# Reading a minibinder interface on mandelate racemase

The target is a mandelate racemase from *Paenibacillus*, possibly a single domain of it. The site lies along its C-terminal strand and the neighbouring helices and loops, where charged and hydrophobic side chains mix.

Target sequence: MSMPHPVDTELDLNHSRIRDSSIRSIELFQLDRLAYQTIQGAAAAQDRTACLLKISSSGVNGWGLCALPVREPQFDFIKWTSVFGKLKGTSVADAIHFVHEHHSDWGLERYTAGKASLMDLASQYEGGRFFSRQSEVCNGLERSYLIDHSDRYFSFL

Starting 84-residue minibinder: MTYEQDGNTLRLVVEFSDGKVQTFIAEIKDNGYVRMEPEDPSTKAFIARSHEVIYEDGKTVAVRFAFISRSGELLEDIVVLPPN

All structures and binding changes here come from computer predictions of the interface, not from measurements. Each candidate mutates the reference, meaning the best binder so far, and is compared with it.

## Arg35Met/Ala45Gly/Val53Ile

On binder strand 4, Arg35 rests against target Ile147 and forms a salt bridge with Asp148. The binder's loop residue Ala45 grazes target Leu157, while Val53, on strand 5, packs and pairs backbones with target Asp151. Swapped into the reference, these mutations greatly impair predicted binding.

Ile53 keeps valine's contacts, but Met35 and Gly45 have no lasting partners, and binder Tyr55 leaves target Asp151. The lost salt bridge is a plausible cause, although no mutation is isolated.

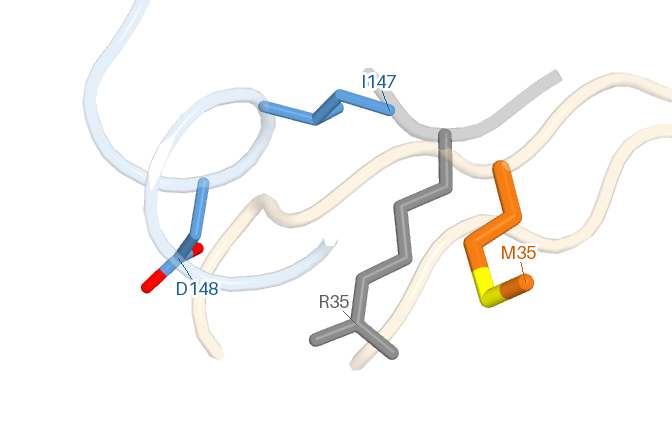
Arg35Met beside target Ile147 and Asp148, with the old side chain gray, the new one orange and target residues blue. In every panel, a dashed line is a polar contact in that particular model; some don't hold up in repeat predictions, and the text doesn't count them.

## Tyr33Arg

Binder Tyr33, on strand 4, hydrogen-bonds to target Asp32 and Arg48 and lies against Asp32 and the stretch from Asp148 to Asp151. Binding of the Tyr33Arg variant is predicted to be stronger than that of the reference, so the mutation is carried forward.

Arg33 forms salt bridges with target Asp32 and Asp151, hydrogen-bonds to the Asp148 backbone, and still touches Asp148 and His149. A positive side chain probably suits this cluster of aspartates better than a neutral ring.

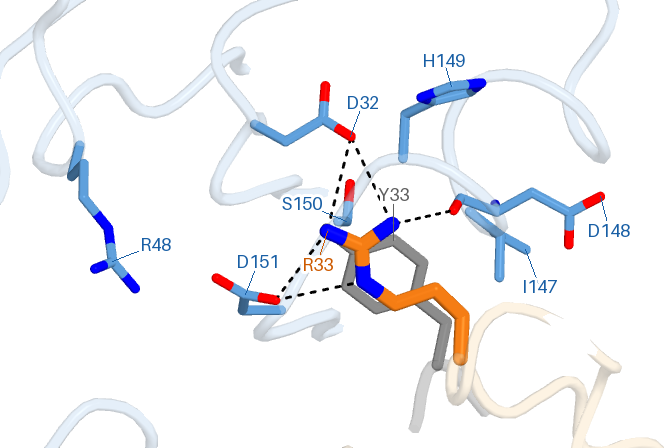
Tyr33Arg among target Asp32, Arg48, Asp148, His149 and Asp151.

## Glu52Tyr

Binder Glu52, on strand 5, lies against target Arg152 and pairs with its charge. The Glu52Tyr variant is expected to bind far less avidly than the reference.

Tyr52 still touches the arginine but cannot form a salt bridge, and packing against target Asp151 and Ile78 thins elsewhere. Contact alone seems a poor substitute for complementary charge.

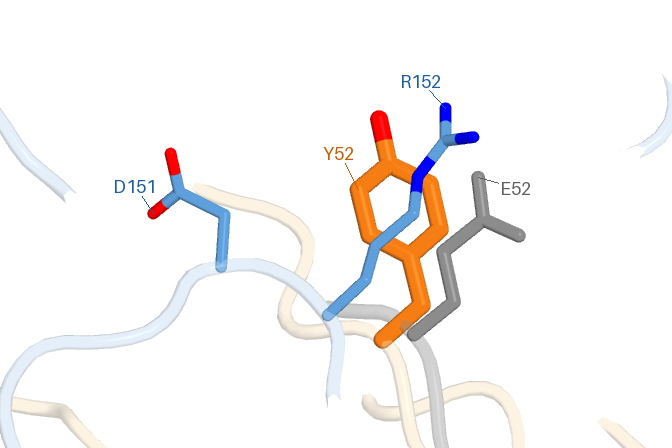
Glu52Tyr beside target Asp151 and Arg152.

## Val34Tyr/Phe46Glu/Arg49Asn

Binder Val34, on strand 4, grazes target Ile147, and the loop residue Phe46 rests on target Leu157. On strand 5, binder Arg49 pairs backbones with target Ser155 and sits near the similarly charged Arg143. The model flags this candidate as probably much looser than the reference.

Tyr34 stays peripheral, Glu46 only brushes target Phe156, and Asn49 keeps the backbone pairing while adding a hydrogen bond to Ser155. Some contacts with target Asp148, His149 and Asp151 disappear. These scattered losses may add up, but the blame cannot be apportioned.

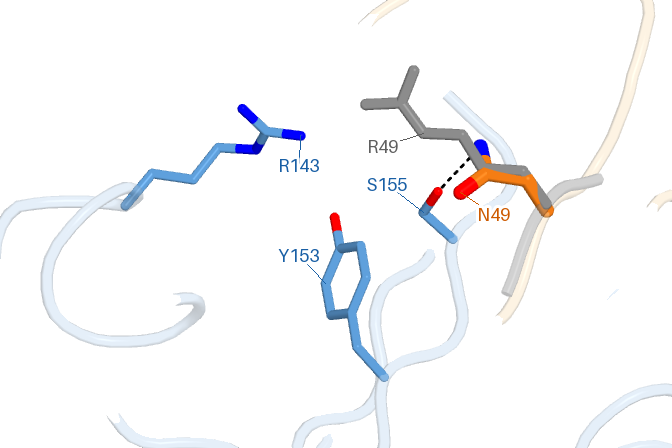
Arg49Asn beside target Arg143, Tyr153 and Ser155.

## Arg64Thr

Binder Arg64, on strand 6, forms a salt bridge with target Asp76 and leans on Ile78. Following Arg64Thr, the complex shows severely impaired binding in the model.

The variant cannot be placed reliably, so its contacts are unknown. Short, neutral threonine presumably supplies neither the reach nor the charge of arginine.

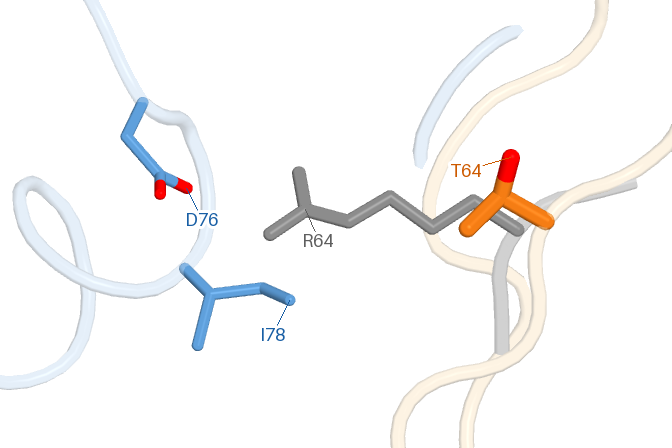
Arg64Thr, laid onto the earlier design's pose, beside target Asp76 and Ile78.

## Lys29Leu/Glu37Phe/Arg49Gly

Binder Lys29, on strand 3, skims target Asp148, and Glu37, on strand 4, forms a salt bridge with target Arg143. Binder Arg49 pairs with the target's Ser155 backbone. By the model's reckoning, this variant is a much weaker binder than the reference.

No dependable arrangement emerges. Removing a charge pair and loosening a strand with glycine could both contribute.

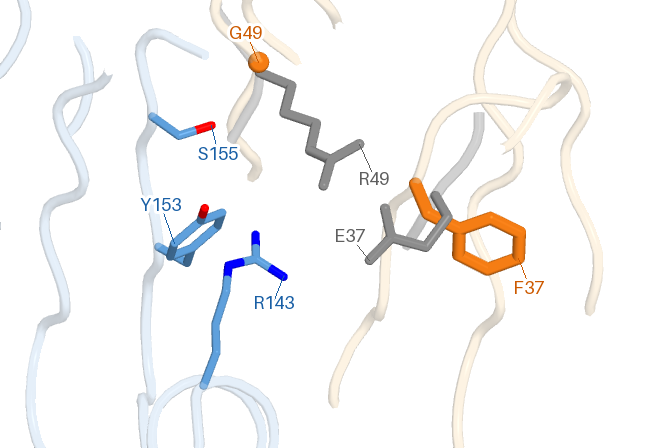
Arg49Gly and Glu37Phe with target Arg143, Tyr153 and Ser155.

## Arg49Gly

Here binder Arg49, which pairs with target Ser155 near Arg143, changes alone. Introduced into the reference, Arg49Gly sharply reduces predicted binding.

Again the binder's placement is uncertain. Glycine removes a possible charge repulsion and can still make backbone hydrogen bonds, but its flexibility probably destabilizes the pairing strand. This mutation could by itself account for the preceding result.

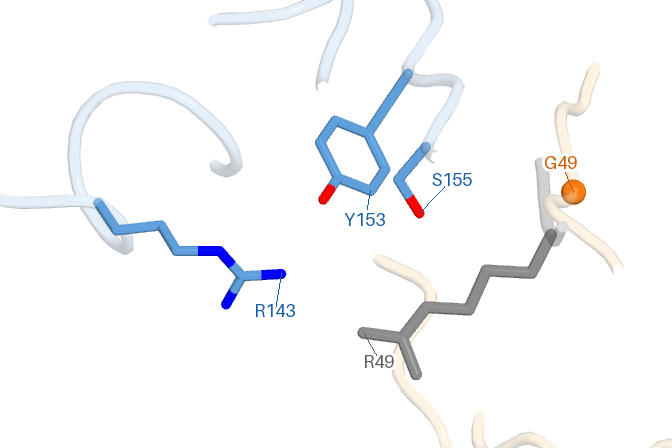
Arg49Gly beside target Arg143, Tyr153 and Ser155.

## Ile47Ser

Binder Ile47, on strand 5, shares a backbone hydrogen bond with target Leu157. For the Ile47Ser variant, computed binding is stronger than that of the reference, which it now replaces.

Ser47 keeps that bond, and binder Arg49 gains a hydrogen bond to target Ser155. The benefit may be indirect, since position 47's own contacts do not explain it.

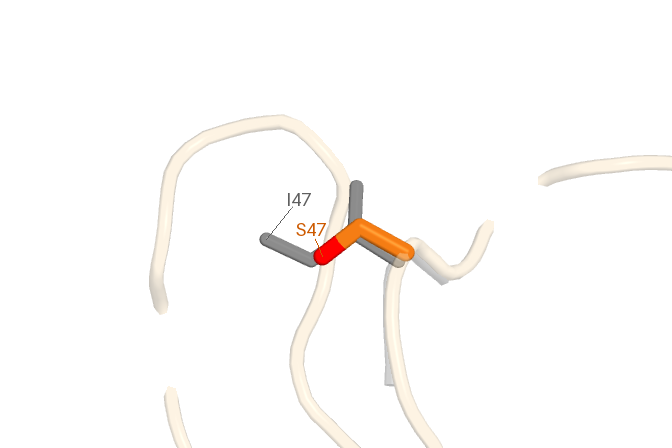
Ile47Ser, with no target residue close enough to draw.

## Glu76Lys

Binder Glu76, on strand 7, makes only glancing contact with target Ile78. The Glu76Lys variant is predicted to bind less avidly than the reference.

Lys76 finds no stable partner. Binder Arg33 loses its packing against target Asp32, and Arg49 its extra bond to target Ser155, although packing appears elsewhere. These mixed shifts offer no clear explanation.

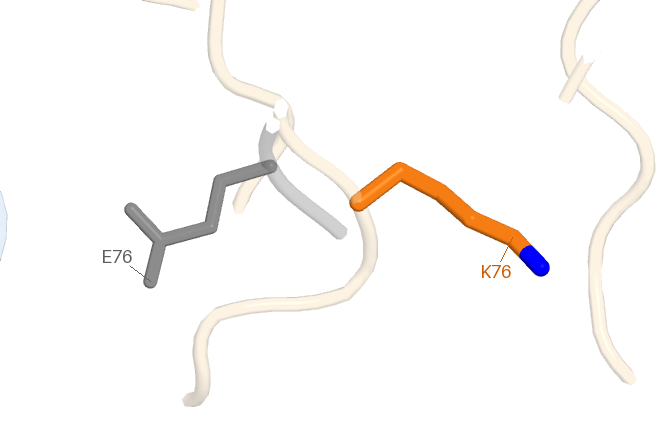
Glu76Lys, with the earlier binder laid onto the variant's pose and no target residue near enough to draw.

## Arg49Val

In the current reference, binder Arg49 lies against target Tyr153 and holds Ser155 through backbone pairing and a further hydrogen bond. Arg49Val is flagged by the prediction as probably looser than the reference.

Val49 retains only the backbone pairing. Valine favours strands, which may be why it costs less than glycine, but it seems too short to cover the target's Tyr153.

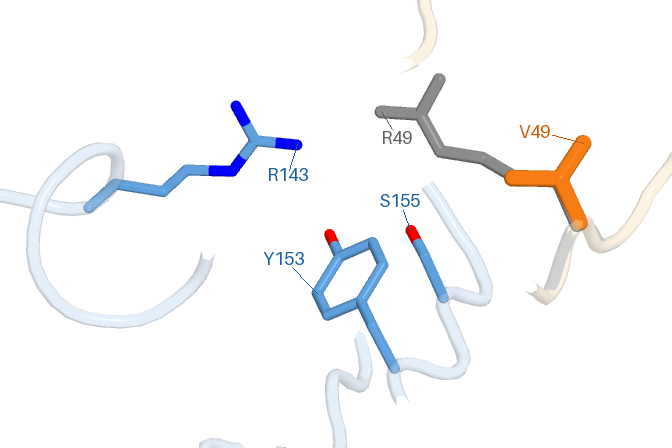
Arg49Val beside target Arg143, Tyr153 and Ser155.

## Ser47Leu/Arg49Thr/Glu52Ile

Along binder strand 5, Ser47 pairs with target Leu157, Arg49 contacts target Tyr153 and Ser155, and Glu52 touches target Phe77 and forms the Arg152 salt bridge. Following these mutations, the modelled complex shows greatly impaired binding.

There is no trustworthy pose to inspect. The result fits the earlier losses from shortening position 49 and neutralizing position 52, though their shares here are unknown.

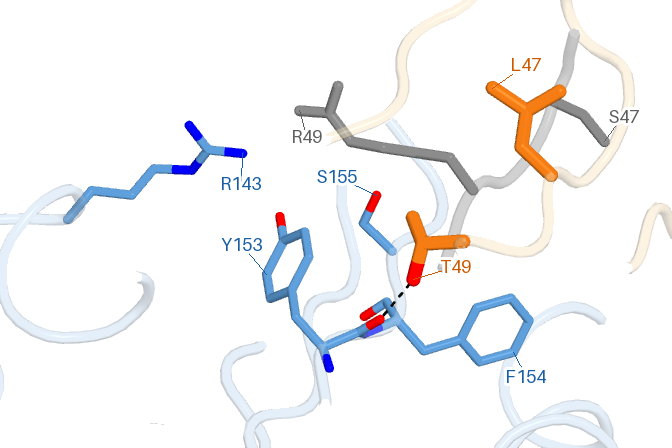
Arg49Thr and Ser47Leu with target Arg143, Tyr153, Phe154 and Ser155.

## Arg33Phe

Binder Arg33 bridges target Asp32 and Asp151 and bonds to the Asp148 backbone. As the model judges it, Arg33Phe makes a far weaker binder than the reference.

Phe33 still rests against target Asp148 and His149 but makes none of those polar interactions. Together with the tyrosine comparison, this suggests that charge and hydrogen bonding matter more here than bulk.

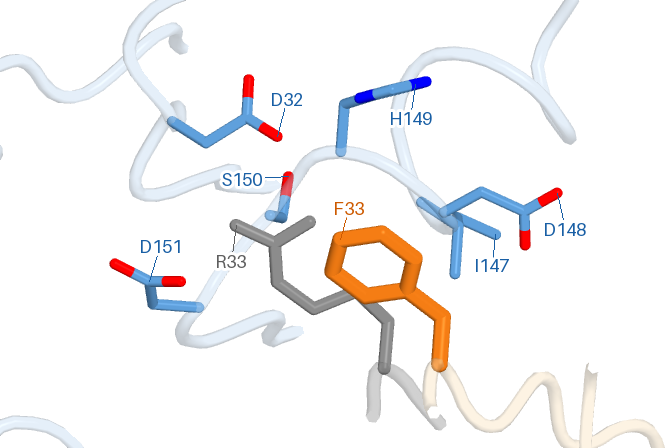
Arg33Phe among target Asp32, Asp148, His149 and Asp151.

## Glu37Met/Arg49Val/Leu74Phe

Binder Glu37 pairs with target Arg143, Arg49 contacts target Tyr153 and Ser155, and Leu74, on strand 7, touches target Ile78. Placed in the reference, these mutations severely weaken predicted binding.

Met37 loses the salt bridge, Val49 keeps its backbone pairing and touches target Leu157, and Phe74 stays on target Ile78. The drop exceeds that of Arg49Val alone, plausibly through the missing charge pair, though Phe74 may contribute.

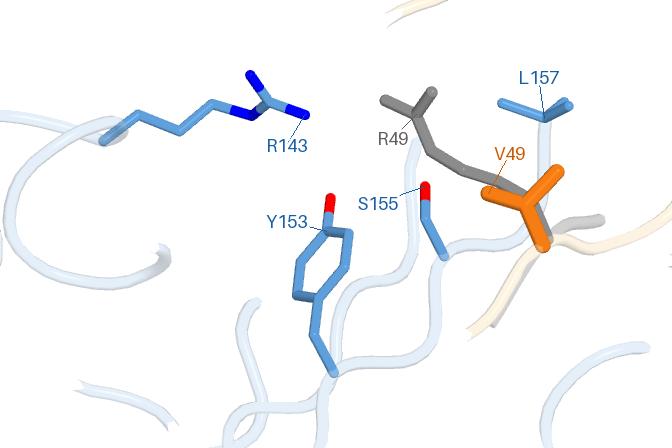
Arg49Val with target Arg143, Tyr153, Ser155 and Leu157.

## Phe46Val/Arg49Tyr/Tyr55Arg

Binder Phe46 now has no persistent target contact. On strand 5, Arg49 meets target Tyr153 and Ser155 near Arg143, while binder Tyr55 touches and hydrogen-bonds to target Asp151. This variant's predicted binding is stronger than that of the reference, and all three mutations are kept.

Tyr49 preserves the backbone pairing, lies across target Tyr153, Ser155 and Leu157, and hydrogen-bonds to Arg143. Binder Arg55 forms a salt bridge with target Asp151, and Val46 brushes target Leu157. Relieved repulsion, broader packing and the new charge pair may all help, but none is tested alone.

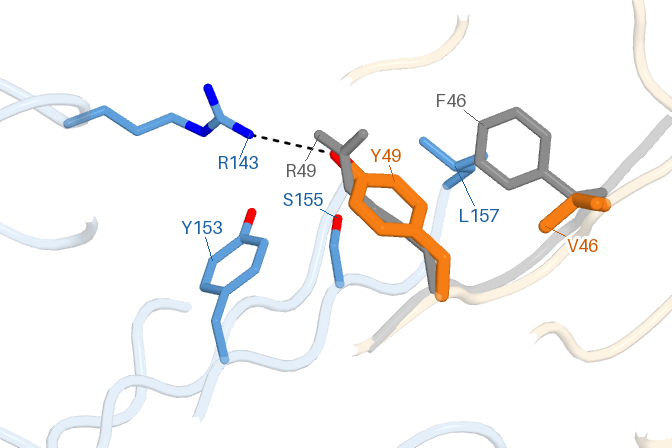
Arg49Tyr and Phe46Val with target Arg143, Tyr153, Ser155 and Leu157.

## Leu74Pro

Binder Leu74 only grazes target Ile78 in this reference. The Leu74Pro variant is expected to bind less avidly than the reference.

Pro74 makes no steady contact, binder Glu52 leaves target Phe77, and Arg64 leaves target Ile78. Proline lacks a backbone amide hydrogen and may distort strand 7, shifting its neighbours.

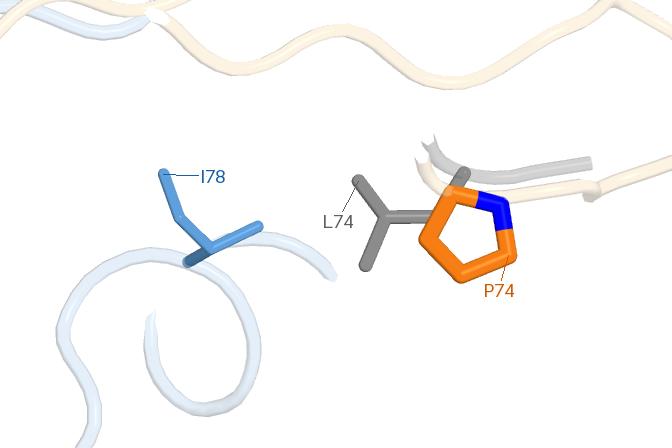
Leu74Pro beside target Ile78.

## The resulting design and what the target wants

The best design carries Tyr33Arg/Phe46Val/Ile47Ser/Arg49Tyr/Tyr55Arg. Its interface is confidently modelled, and its predicted binding is far better than that of the start.

Final sequence: MTYEQDGNTLRLVVEFSDGKVQTFIAEIKDNGRVRMEPEDPSTKAVSAYSHEVIREDGKTVAVRFAFISRSGELLEDIVVLPPN

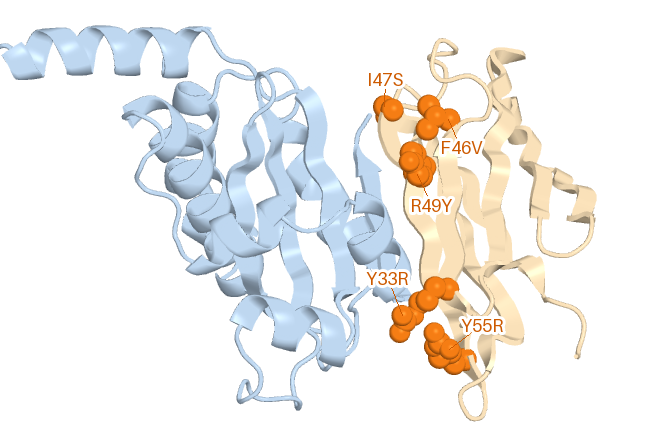
The final complex, with the target pale blue, the binder pale orange and side chains that differ from the start as orange spheres.

The predictions favour a binder strand whose positions 47, 49, 51 and 53 pair backbones with target Leu157, Ser155, Tyr153 and Asp151. Serine is preferred to isoleucine at 47, and 49 appears to want a large side chain that can pack and hydrogen-bond, such as tyrosine. Binder Ala48 and Ser50 rest against target Phe154, though neither is varied.

Around that strand, the predictions favour complementary charges: arginine at 33, and possibly 55, for the acidic patch around target Asp151; arginine at 64 for target Asp76; glutamate at 52 for target Arg152; and probably glutamate at 37 for target Arg143. Binder Arg35, against target Ile147, also seems worth keeping. They disfavour neutralizing these charge pairs, glycine or valine at binder position 49, proline at 74 and lysine at 76.